# Nanobody mutations against a Lactococcus helix-turn-helix transcriptional regulator

Target, the Lactococcus regulator: MHKNRLKEIRLEKGLTQKQLAQSLEVSPQMVLSWEKGLRNPKESTLEKIANALDVPVDYLTGKIYQIDLTVYEPSEDDIRAVKELIDNYFKKRKK

Starting nanobody (VHH): EVQLVESGGGLVQPGGSLRLSCAASGRTFSAYVMGWFRQAPGKGRELVASISRKGKVTYYPDSVEGRFTISRDNAKRMVYLQMNSLRAEDTAVYYCAAGKIIDEDTPADYWGQGTQVTVSS

Folding the sequences together gives this model.
């Protein structure tokens, strides 16, 4: 697991280390150790973390990226507009 | 902007139960973590429950864990606090709060005006 992904996603979800730890029934120190890369959670633990954070395991491990628009309560027209903005940004960015 | 209005407070005997409600108005309710705080006379505000944006992660301090349950209904823009096995030390003004994060150390972005809960014989 990429160490920055856990902290980044936890903060995206508005959770403290203590809050996530309680949900996972681990110590806050364990969450900190995962985020710092001092300990690596095993596969079953990764699945529990992903479920608590409401993300796919692949997003947690850095294999994919996704943007959840649900919090904006978008219409279908909103979603279409955002997709166009994303496409336009990457067309102009140049790799 | 979010406005929060609490209700459901009152007088209850020790061992009793009470359910607090928090009605939210404004756009993007589902973008916020929600929580309940309480403040007893002469004391600081303390977090008693928080709930993630989609309701999957809840948090309770030891003082209320197992007795209090937070829930939310994003379609109705409501947050609830079920309080069971109430004790005299639970007497406080209870506040609903909203923020991008809810914890004991960071001020929430929005607060209700509070509802009084009194636990007394």
């Amino acid at each position: 697991m990429h160490k920055n992904r856990l902290k980044e996603i936890r903060l995206e979800k508005g959770l403290t280390q203590k809050q996530l730890a309680q949900s996972l029934e681990v110590s806050p120190q364990m969450v900190l150790s995962w985020e710092k890369g001092l300990r690596n959670p095993k596969e079953s633990t990764l699945e529990k973390i992903a479920n608590a954070l409401d993300v796919p395991v692949d997003y947690l491990t850095g294999k994919i990226y996704q943007i959840d628009l649900t919090v904006y309560e978008p219409s279908e027209d909103d979603i279409r507009a955002v997709k166009e903005l994303i496409d336009n940004y990457f067309k102009k960015r140049k790799k | 902007e979010v406005q929060l209005v609490e209700s459901g407070g009152g007088l209850v005997q020790p061992g009793g139960s009470l359910r607090l409600s928090c009605a939210a108005s404004g756009r993007t309710f589902s973008a916020y973590v929600m929580g309940w705080f309480r403040q007893a006379p002469g004391k600081g505000r303390e977090l008693v429950a928080s709930i993630s944006r989609k309701g999957k992660v809840t948090y309770y301090p030891d003082s209320v864990e197992g007795r209090f349950t937070i829930s939310r209904d994003n379609a109705k823009r409501m947050v609830y606090l079920q309080m069971n096995s109430l004790r005299a030390e639970d007497t406080a003004v209870y506040y609903c709060a909203a923020g991008k994060i809810i914890d004991e150390d960071t001020p929430a972005d929005y607060w209700g005006q509070g509802t009084q809960v009194t636990v007394s014989s």

Numbering runs sequentially along each chain and follows no antibody scheme. Every structure and binding effect here is computed rather than measured.

The site includes the target's Gly14–Thr16 loop and the following helix, which presents Lys18, Gln19 and Gln22 to the nanobody's CDR2 and CDR3. CDR2 also reaches target Ala52 and Asp54, while CDR1 lies against target Val71. Each candidate is compared with its parent, the best design so far.

## Y59E and I101N

Together, Y59E and I101N are predicted to diminish binding sharply. In the parent, CDR2 Tyr59 hydrogen-bonds to target Lys18 and lies across Lys18, Gln19 and Gln22, while CDR3 Ile101 rests on target Thr16. The candidate has no reliable pose. Glutamate could in principle pair with lysine, but it may be a poor substitute for the ring's broad surface.

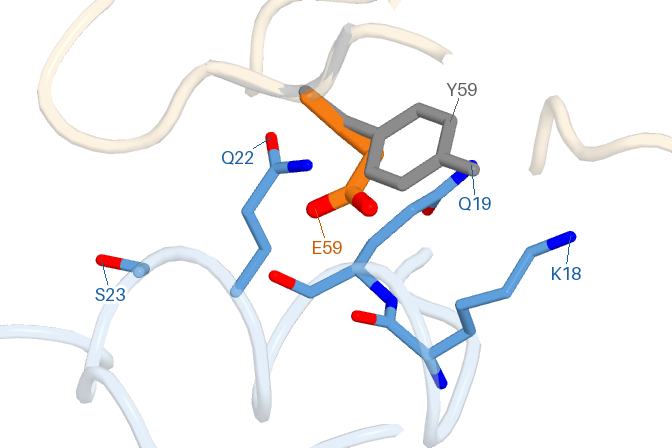
Y59E overlaid on the parent's pose near target Lys18, Gln19 and Gln22, with the old side chain gray, the new one orange and target residues blue. Dashes in these pictures mark polar contacts in a single prediction; the discussion ignores those that don't recur across predictions.

## S30T and D103L

Predicted affinity is much lower with S30T and D103L. The parent's CDR1 Ser30 only grazes target Thr70, whereas CDR3 Asp103 sits against target Thr16. Leucine may suit that polar neighbor poorly, but the new contacts are too uncertain to tell.

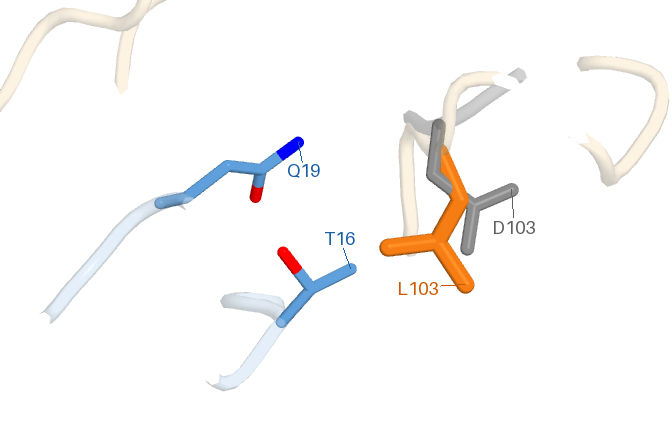
D103L overlaid on the parent's pose, beside target Thr16 and Gln19.

## S50D, K56R and Y59M

The calculation strongly disfavors these CDR2 mutations and finds no dependable placement. Binder Ser50, near target Gln19, acquires a charge, and Lys56, salt-bridged to target Asp54, becomes bulkier. Met59 lacks the hydroxyl that bonded to target Lys18. Any of these could contribute.

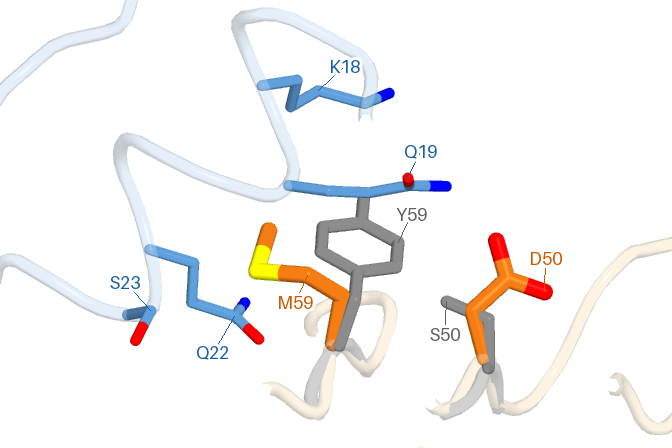
Y59M and S50D overlaid on the parent's pose, with target Lys18, Gln19 and Gln22.

## K54S and D103N

With K54S and D103N, the candidate comes out ahead in the prediction and becomes the parent. CDR2 Ser54 still touches target Asp54 but gives up the lysine's salt bridge, and binder Arg53 stops packing against target Lys13. Binder Asn103 keeps the contact with target Thr16, now as a neutral amide. These contacts do not explain the gain.

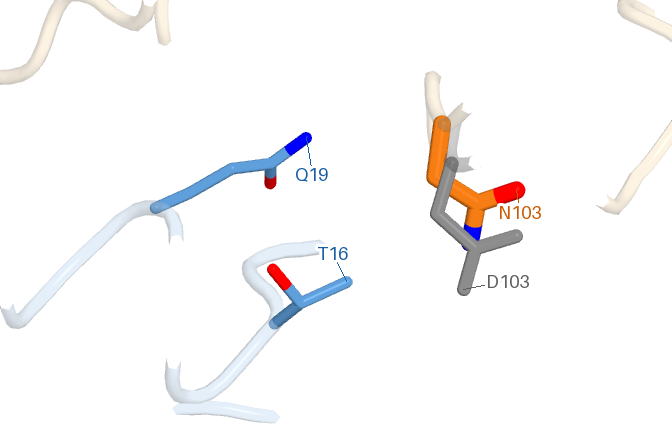
D103N beside target Thr16 and Gln19.

## S30R and R53N

The modelled interface improves with S30R and R53N, and both carry forward. Binder Arg30 only brushes target Thr70 and Val71. In CDR2, Asn53 loses the arginine's hydrogen bond to the target Glu12 backbone and skims Lys13. Removing a positive charge near that lysine may help, though neither mutation is tested alone.

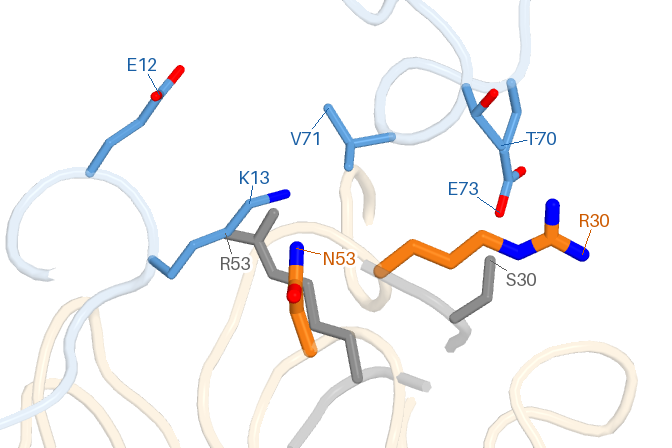
R53N and S30R with target Glu12, Lys13, Thr70 and Val71.

## R30Y and K56Y

The R30Y and K56Y pair falls far behind in the prediction. Binder Arg30 is peripheral, but Lys56 by now hydrogen-bonds to target Asn51, lies against Ala52 and forms a salt bridge with Asp54. Tyrosine cannot supply that charge, a plausible cause that remains unconfirmed without a trustworthy pose.

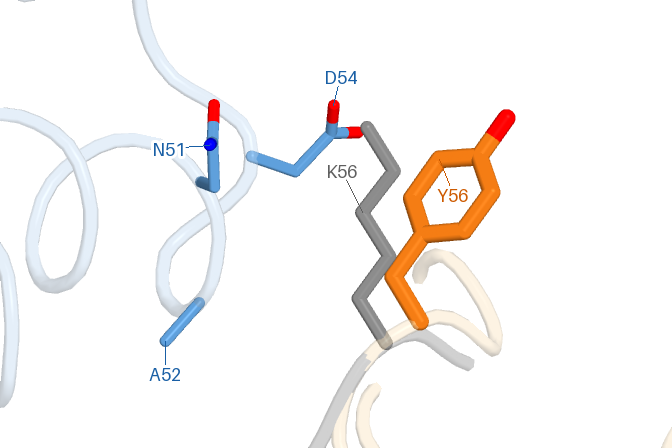
K56Y beside target Asn51, Ala52 and Asp54.

## Y59H, K100W and I102V

This trio is predicted to diminish binding greatly, and its placement is unresolved. Histidine has less reach than binder Tyr59 toward target Lys18, and Trp100 adds bulk where lysine skimmed target Gly14. Binder Ile102 bonds to target Gln19 through its backbone, which valine could also do, so the other mutations seem likelier causes.

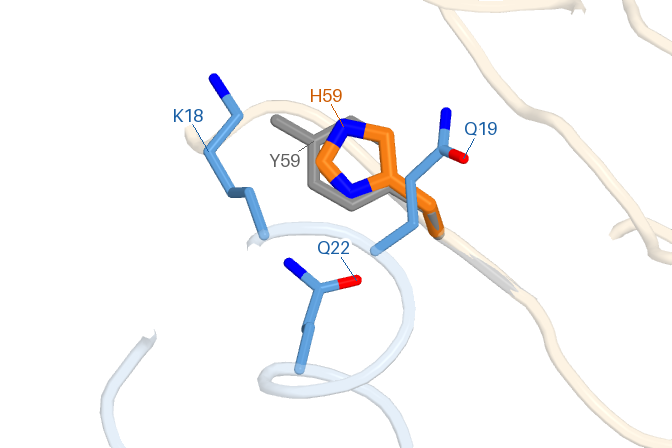
Y59H overlaid on the parent's pose, against target Lys18, Gln19 and Gln22.

## S54D and T58V

Predicted affinity is far lower after S54D and T58V. Binder Ser54 touches the target's Asp54, so an aspartate here may bring like charges together. Valine also removes the hydroxyl of binder Thr58, at the fringe of target Gln19, Gln22 and Ser23. No reliable pose separates these explanations.

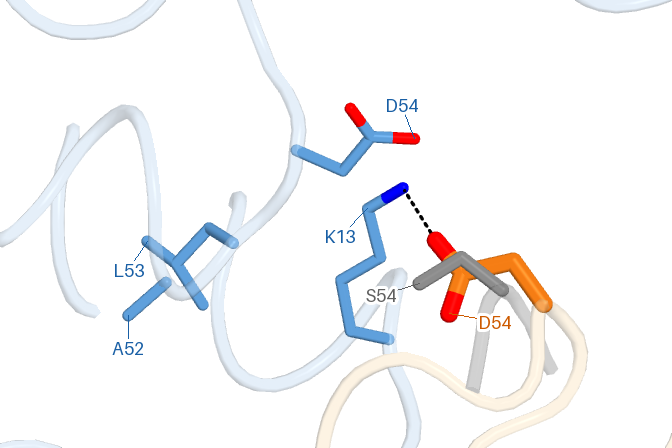
Binder mutation S54D near target Lys13, Ala52 and Asp54.

## Y59L, I102H and E104W

The modelled interface deteriorates severely with this combination, leaving the binding geometry uncertain. Leucine cannot reproduce the hydrogen bond from binder Tyr59 to target Lys18, and E104W removes a CDR3 negative charge near the same lysine. His102 might also disturb the binder's backbone bond to target Gln19.

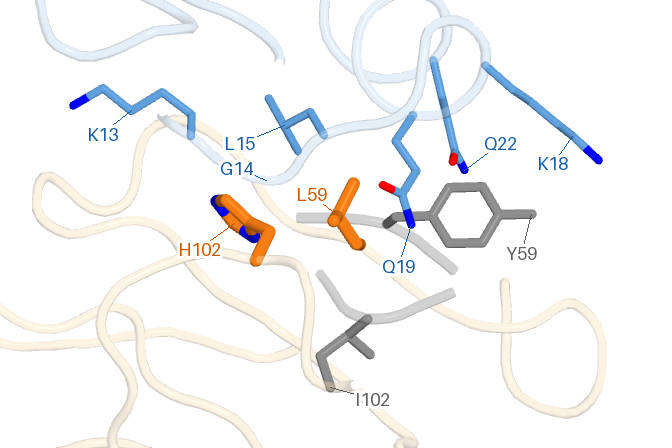
Y59L and I102H with target Lys18, Gln19 and Gln22.

## R30S and Y59K

R30S with Y59K is heavily disfavored by the calculation, which settles on no clear pose. Binder Ser30 is a return to a residue that earlier parents tolerate. Suspicion therefore falls on Lys59, which replaces the aromatic ring with a positive charge near target Lys18.

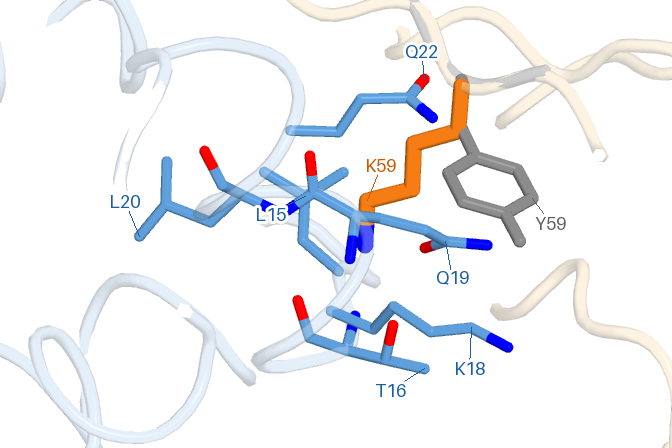
Y59K overlaid on the parent's pose, near target Lys18, Gln19 and Gln22.

## S52Y and I102S

In the prediction, S52Y and I102S come out far behind. CDR2 Ser52 lightly touches target Leu15, where a tyrosine may not fit. Serine at binder position 102 could loosen the backbone that bonds to target Gln19. Both ideas are tentative, since the candidate cannot be placed reliably.

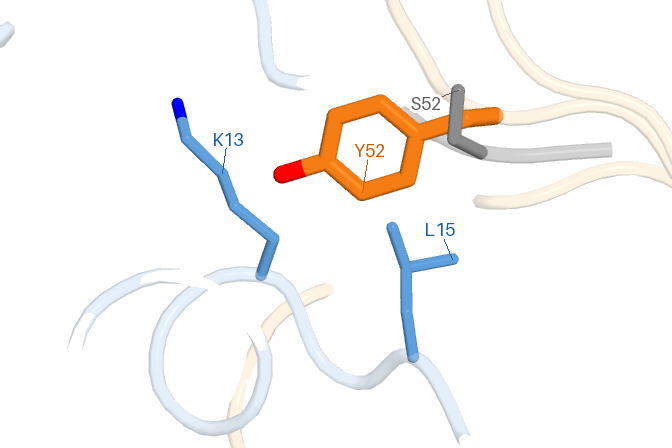
S52Y beside target Lys13 and Leu15.

## T28Y, I101R and I102V

These mutations are predicted to boost binding, and the candidate becomes the parent. Where CDR1 Thr28 only grazed target Val71, Tyr28 lies against Val71 and Tyr72. Binder Arg101 settles onto target Gly14, which isoleucine scarcely reached, and Val102 retains the backbone bond to target Gln19. Binder Ser50 also gains a hydrogen bond to Gln19. The ring's coverage of a hydrophobic patch is an appealing explanation, but its share is not isolated.

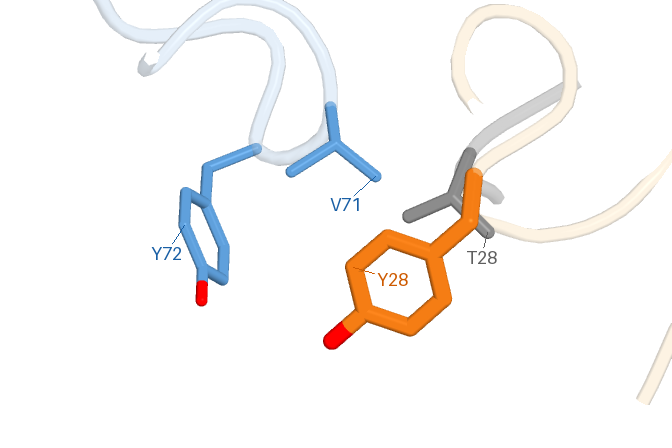
T28Y beside target Val71 and Tyr72.

## Y59T and R101L

Y59T and R101L give much lower predicted affinity. Binder Leu101 preserves the contact with target Gly14. Thr59 still meets target Gln19 and Gln22 but loses both packing and hydrogen bonding to Lys18, suggesting that a hydroxyl needs tyrosine's reach here. Binder Val57 also loses contact with target Leu20.

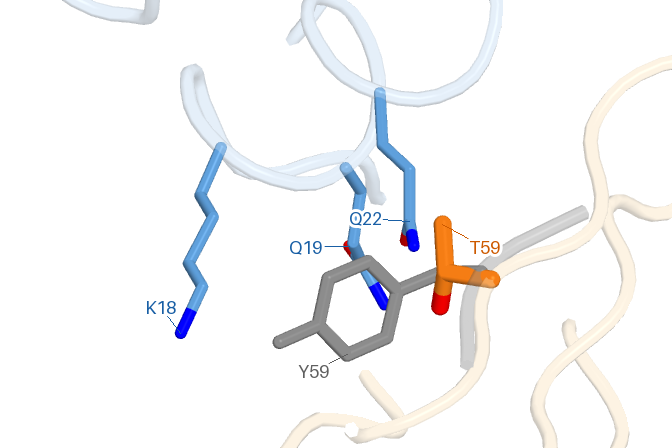
Y59T against target Lys18, Gln19 and Gln22.

## S52T and N53F

The calculation disfavors S52T with N53F. Binder Thr52 makes fuller contact with target Leu15, but Phe53 finds no stable partner where asparagine skimmed target Lys13. Binder Val57 separates from target Leu20. An unused aromatic group and disturbed packing may outweigh the added contact.

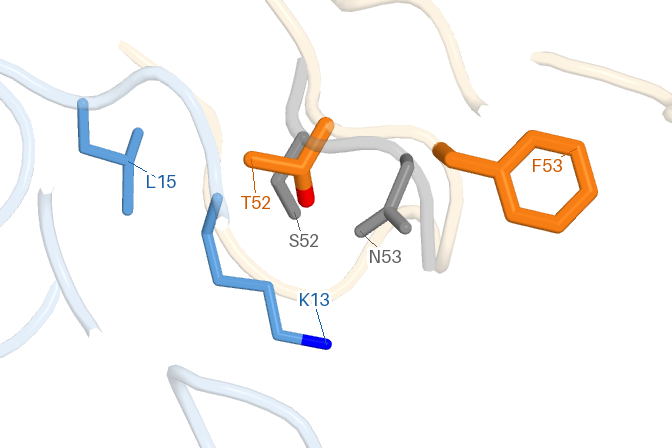
S52T and N53F near target Lys13 and Leu15.

## V57L and T58K

With V57L and T58K, the modelled interface deteriorates sharply. Binder Leu57 keeps valine's contacts with target Leu15, Leu20, Ser23 and Ala52 and adds Gln19, while Lys58 stays peripheral. Neighboring Lys56, however, loses its hydrogen bond to target Asn51 and its packing against Ala52. The larger side chains may push this stretch of CDR2 out of position.

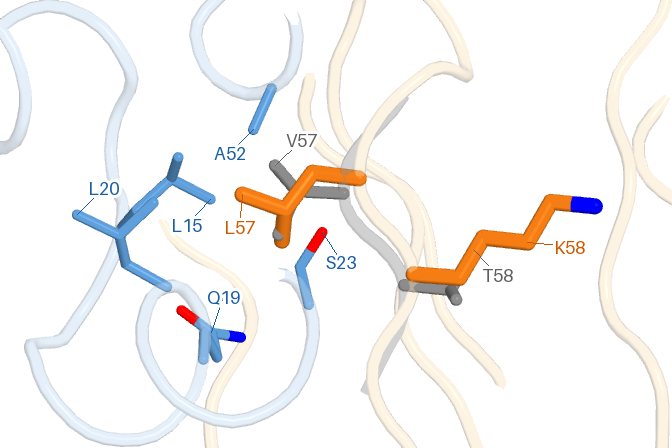
V57L and T58K with target Leu15, Gln19, Leu20, Ser23 and Ala52.

## A31V, V33S and Y59S

This candidate trails its parent by a wide margin in the prediction. In CDR1, Val31 extends its contact from target Val71 to Tyr72, but Ser33 gives up valine's packing against target Gly14. Binder Ser59 and Glu65 gain hydrogen bonds to target Gln22, while position 59 loses target Lys18 and Val57 loses target Leu20. The new contacts apparently cannot repay those losses.

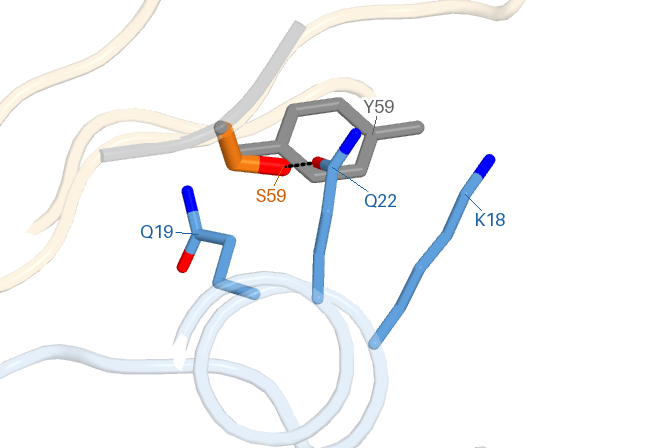
Y59S beside target Lys18, Gln19 and Gln22.

## R30K, K100R and N103K

Predicted affinity is lower with these basic substitutions. Binder Arg30 rests on target Thr70 in this parent, whereas Lys30 only brushes Val71 and Glu73. Binder Arg100 remains marginal, and Lys103 still touches target Thr16. The lost packing, or extra positive charge near a lysine-bearing stretch of the target, may be responsible.

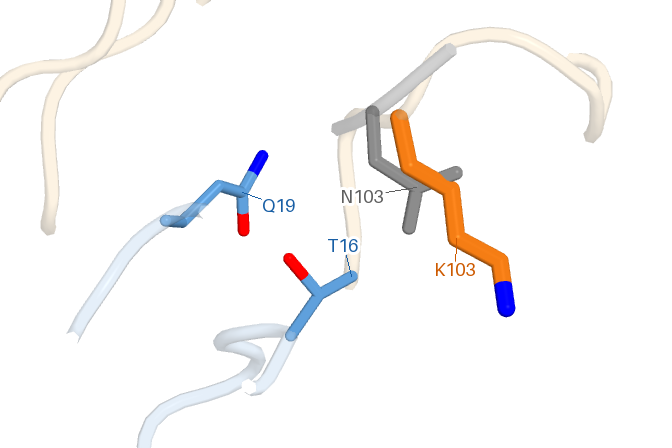
N103K near target Thr16 and Gln19.

## Y28S, V33T and S50R

The calculation strongly disfavors this set and yields no dependable pose. Binder Ser28 lacks the ring that covered target Val71 and Tyr72, and Thr33 adds polarity where valine met target Gly14. Arg50 may be too large for the spot where serine bonded to target Gln19.

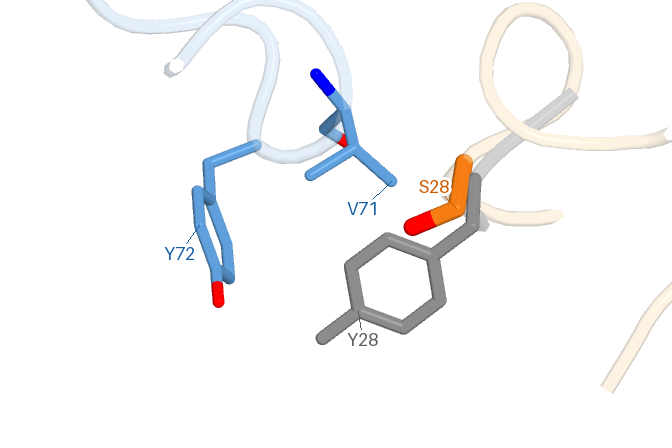
Y28S overlaid on the parent's pose, beside target Val71 and Tyr72.

## The final design

The best design is the candidate that adds T28Y, I101R and I102V to the earlier K54S, D103N, S30R and R53N. It comes out far ahead of the start in the prediction, and its interface is modelled with confidence.

Final nanobody: EVQLVESGGGLVQPGGSLRLSCAASGRYFRAYVMGWFRQAPGKGRELVASISNSGKVTYYPDSVEGRFTISRDNAKRMVYLQMNSLRAEDTAVYYCAAGKRVNEDTPADYWGQGTQVTVSS

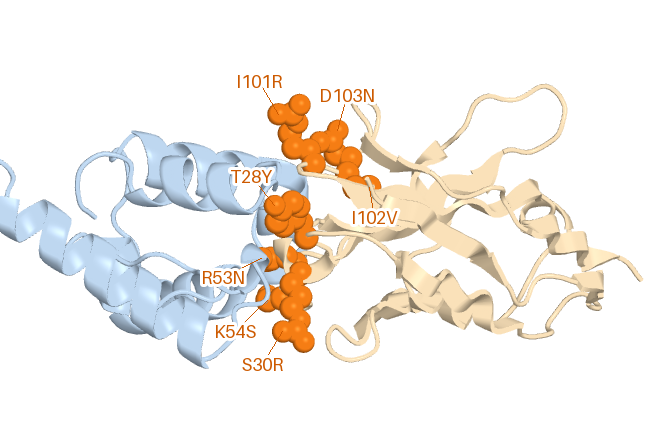
The final complex, with the target pale blue, the binder pale orange and side chains that differ from the start as orange spheres.

## What this target wants from a binder

The predictions favor an interface centered on CDR2, although mutations always come in groups, so individual preferences are inferred. Binder Tyr59 supplies a ring and a far-reaching hydroxyl to the target's Lys18–Gln22 stretch, and every candidate replacing it falls far behind. Compact, hydrophobic Val57 fits against target Leu15, Leu20, Ser23 and Ala52. Positively charged Lys56 engages target Asn51 and Asp54, while small serines suit binder positions 50, 52 and 54.

Around this core, the favored design places aromatic Tyr28 on target Val71 and Tyr72, long Arg30 on Thr70, and small nonpolar Ala31 and Val33 on Val71 and Gly14, respectively. CDR3 offers Arg101 to target Gly14, neutral Asn103 to Thr16 and acidic Glu104 to Lys18. The backbones of binder Tyr60 and Val102 bond to target Gln22 and Gln19, and framework Arg77 pairs with target Glu73.

The predictions argue against losing binder Tyr59 or Lys56, enlarging the small CDR2 side chains, or placing an acid beside target Asp54. They also caution against adding a local contact at the expense of established ones nearby.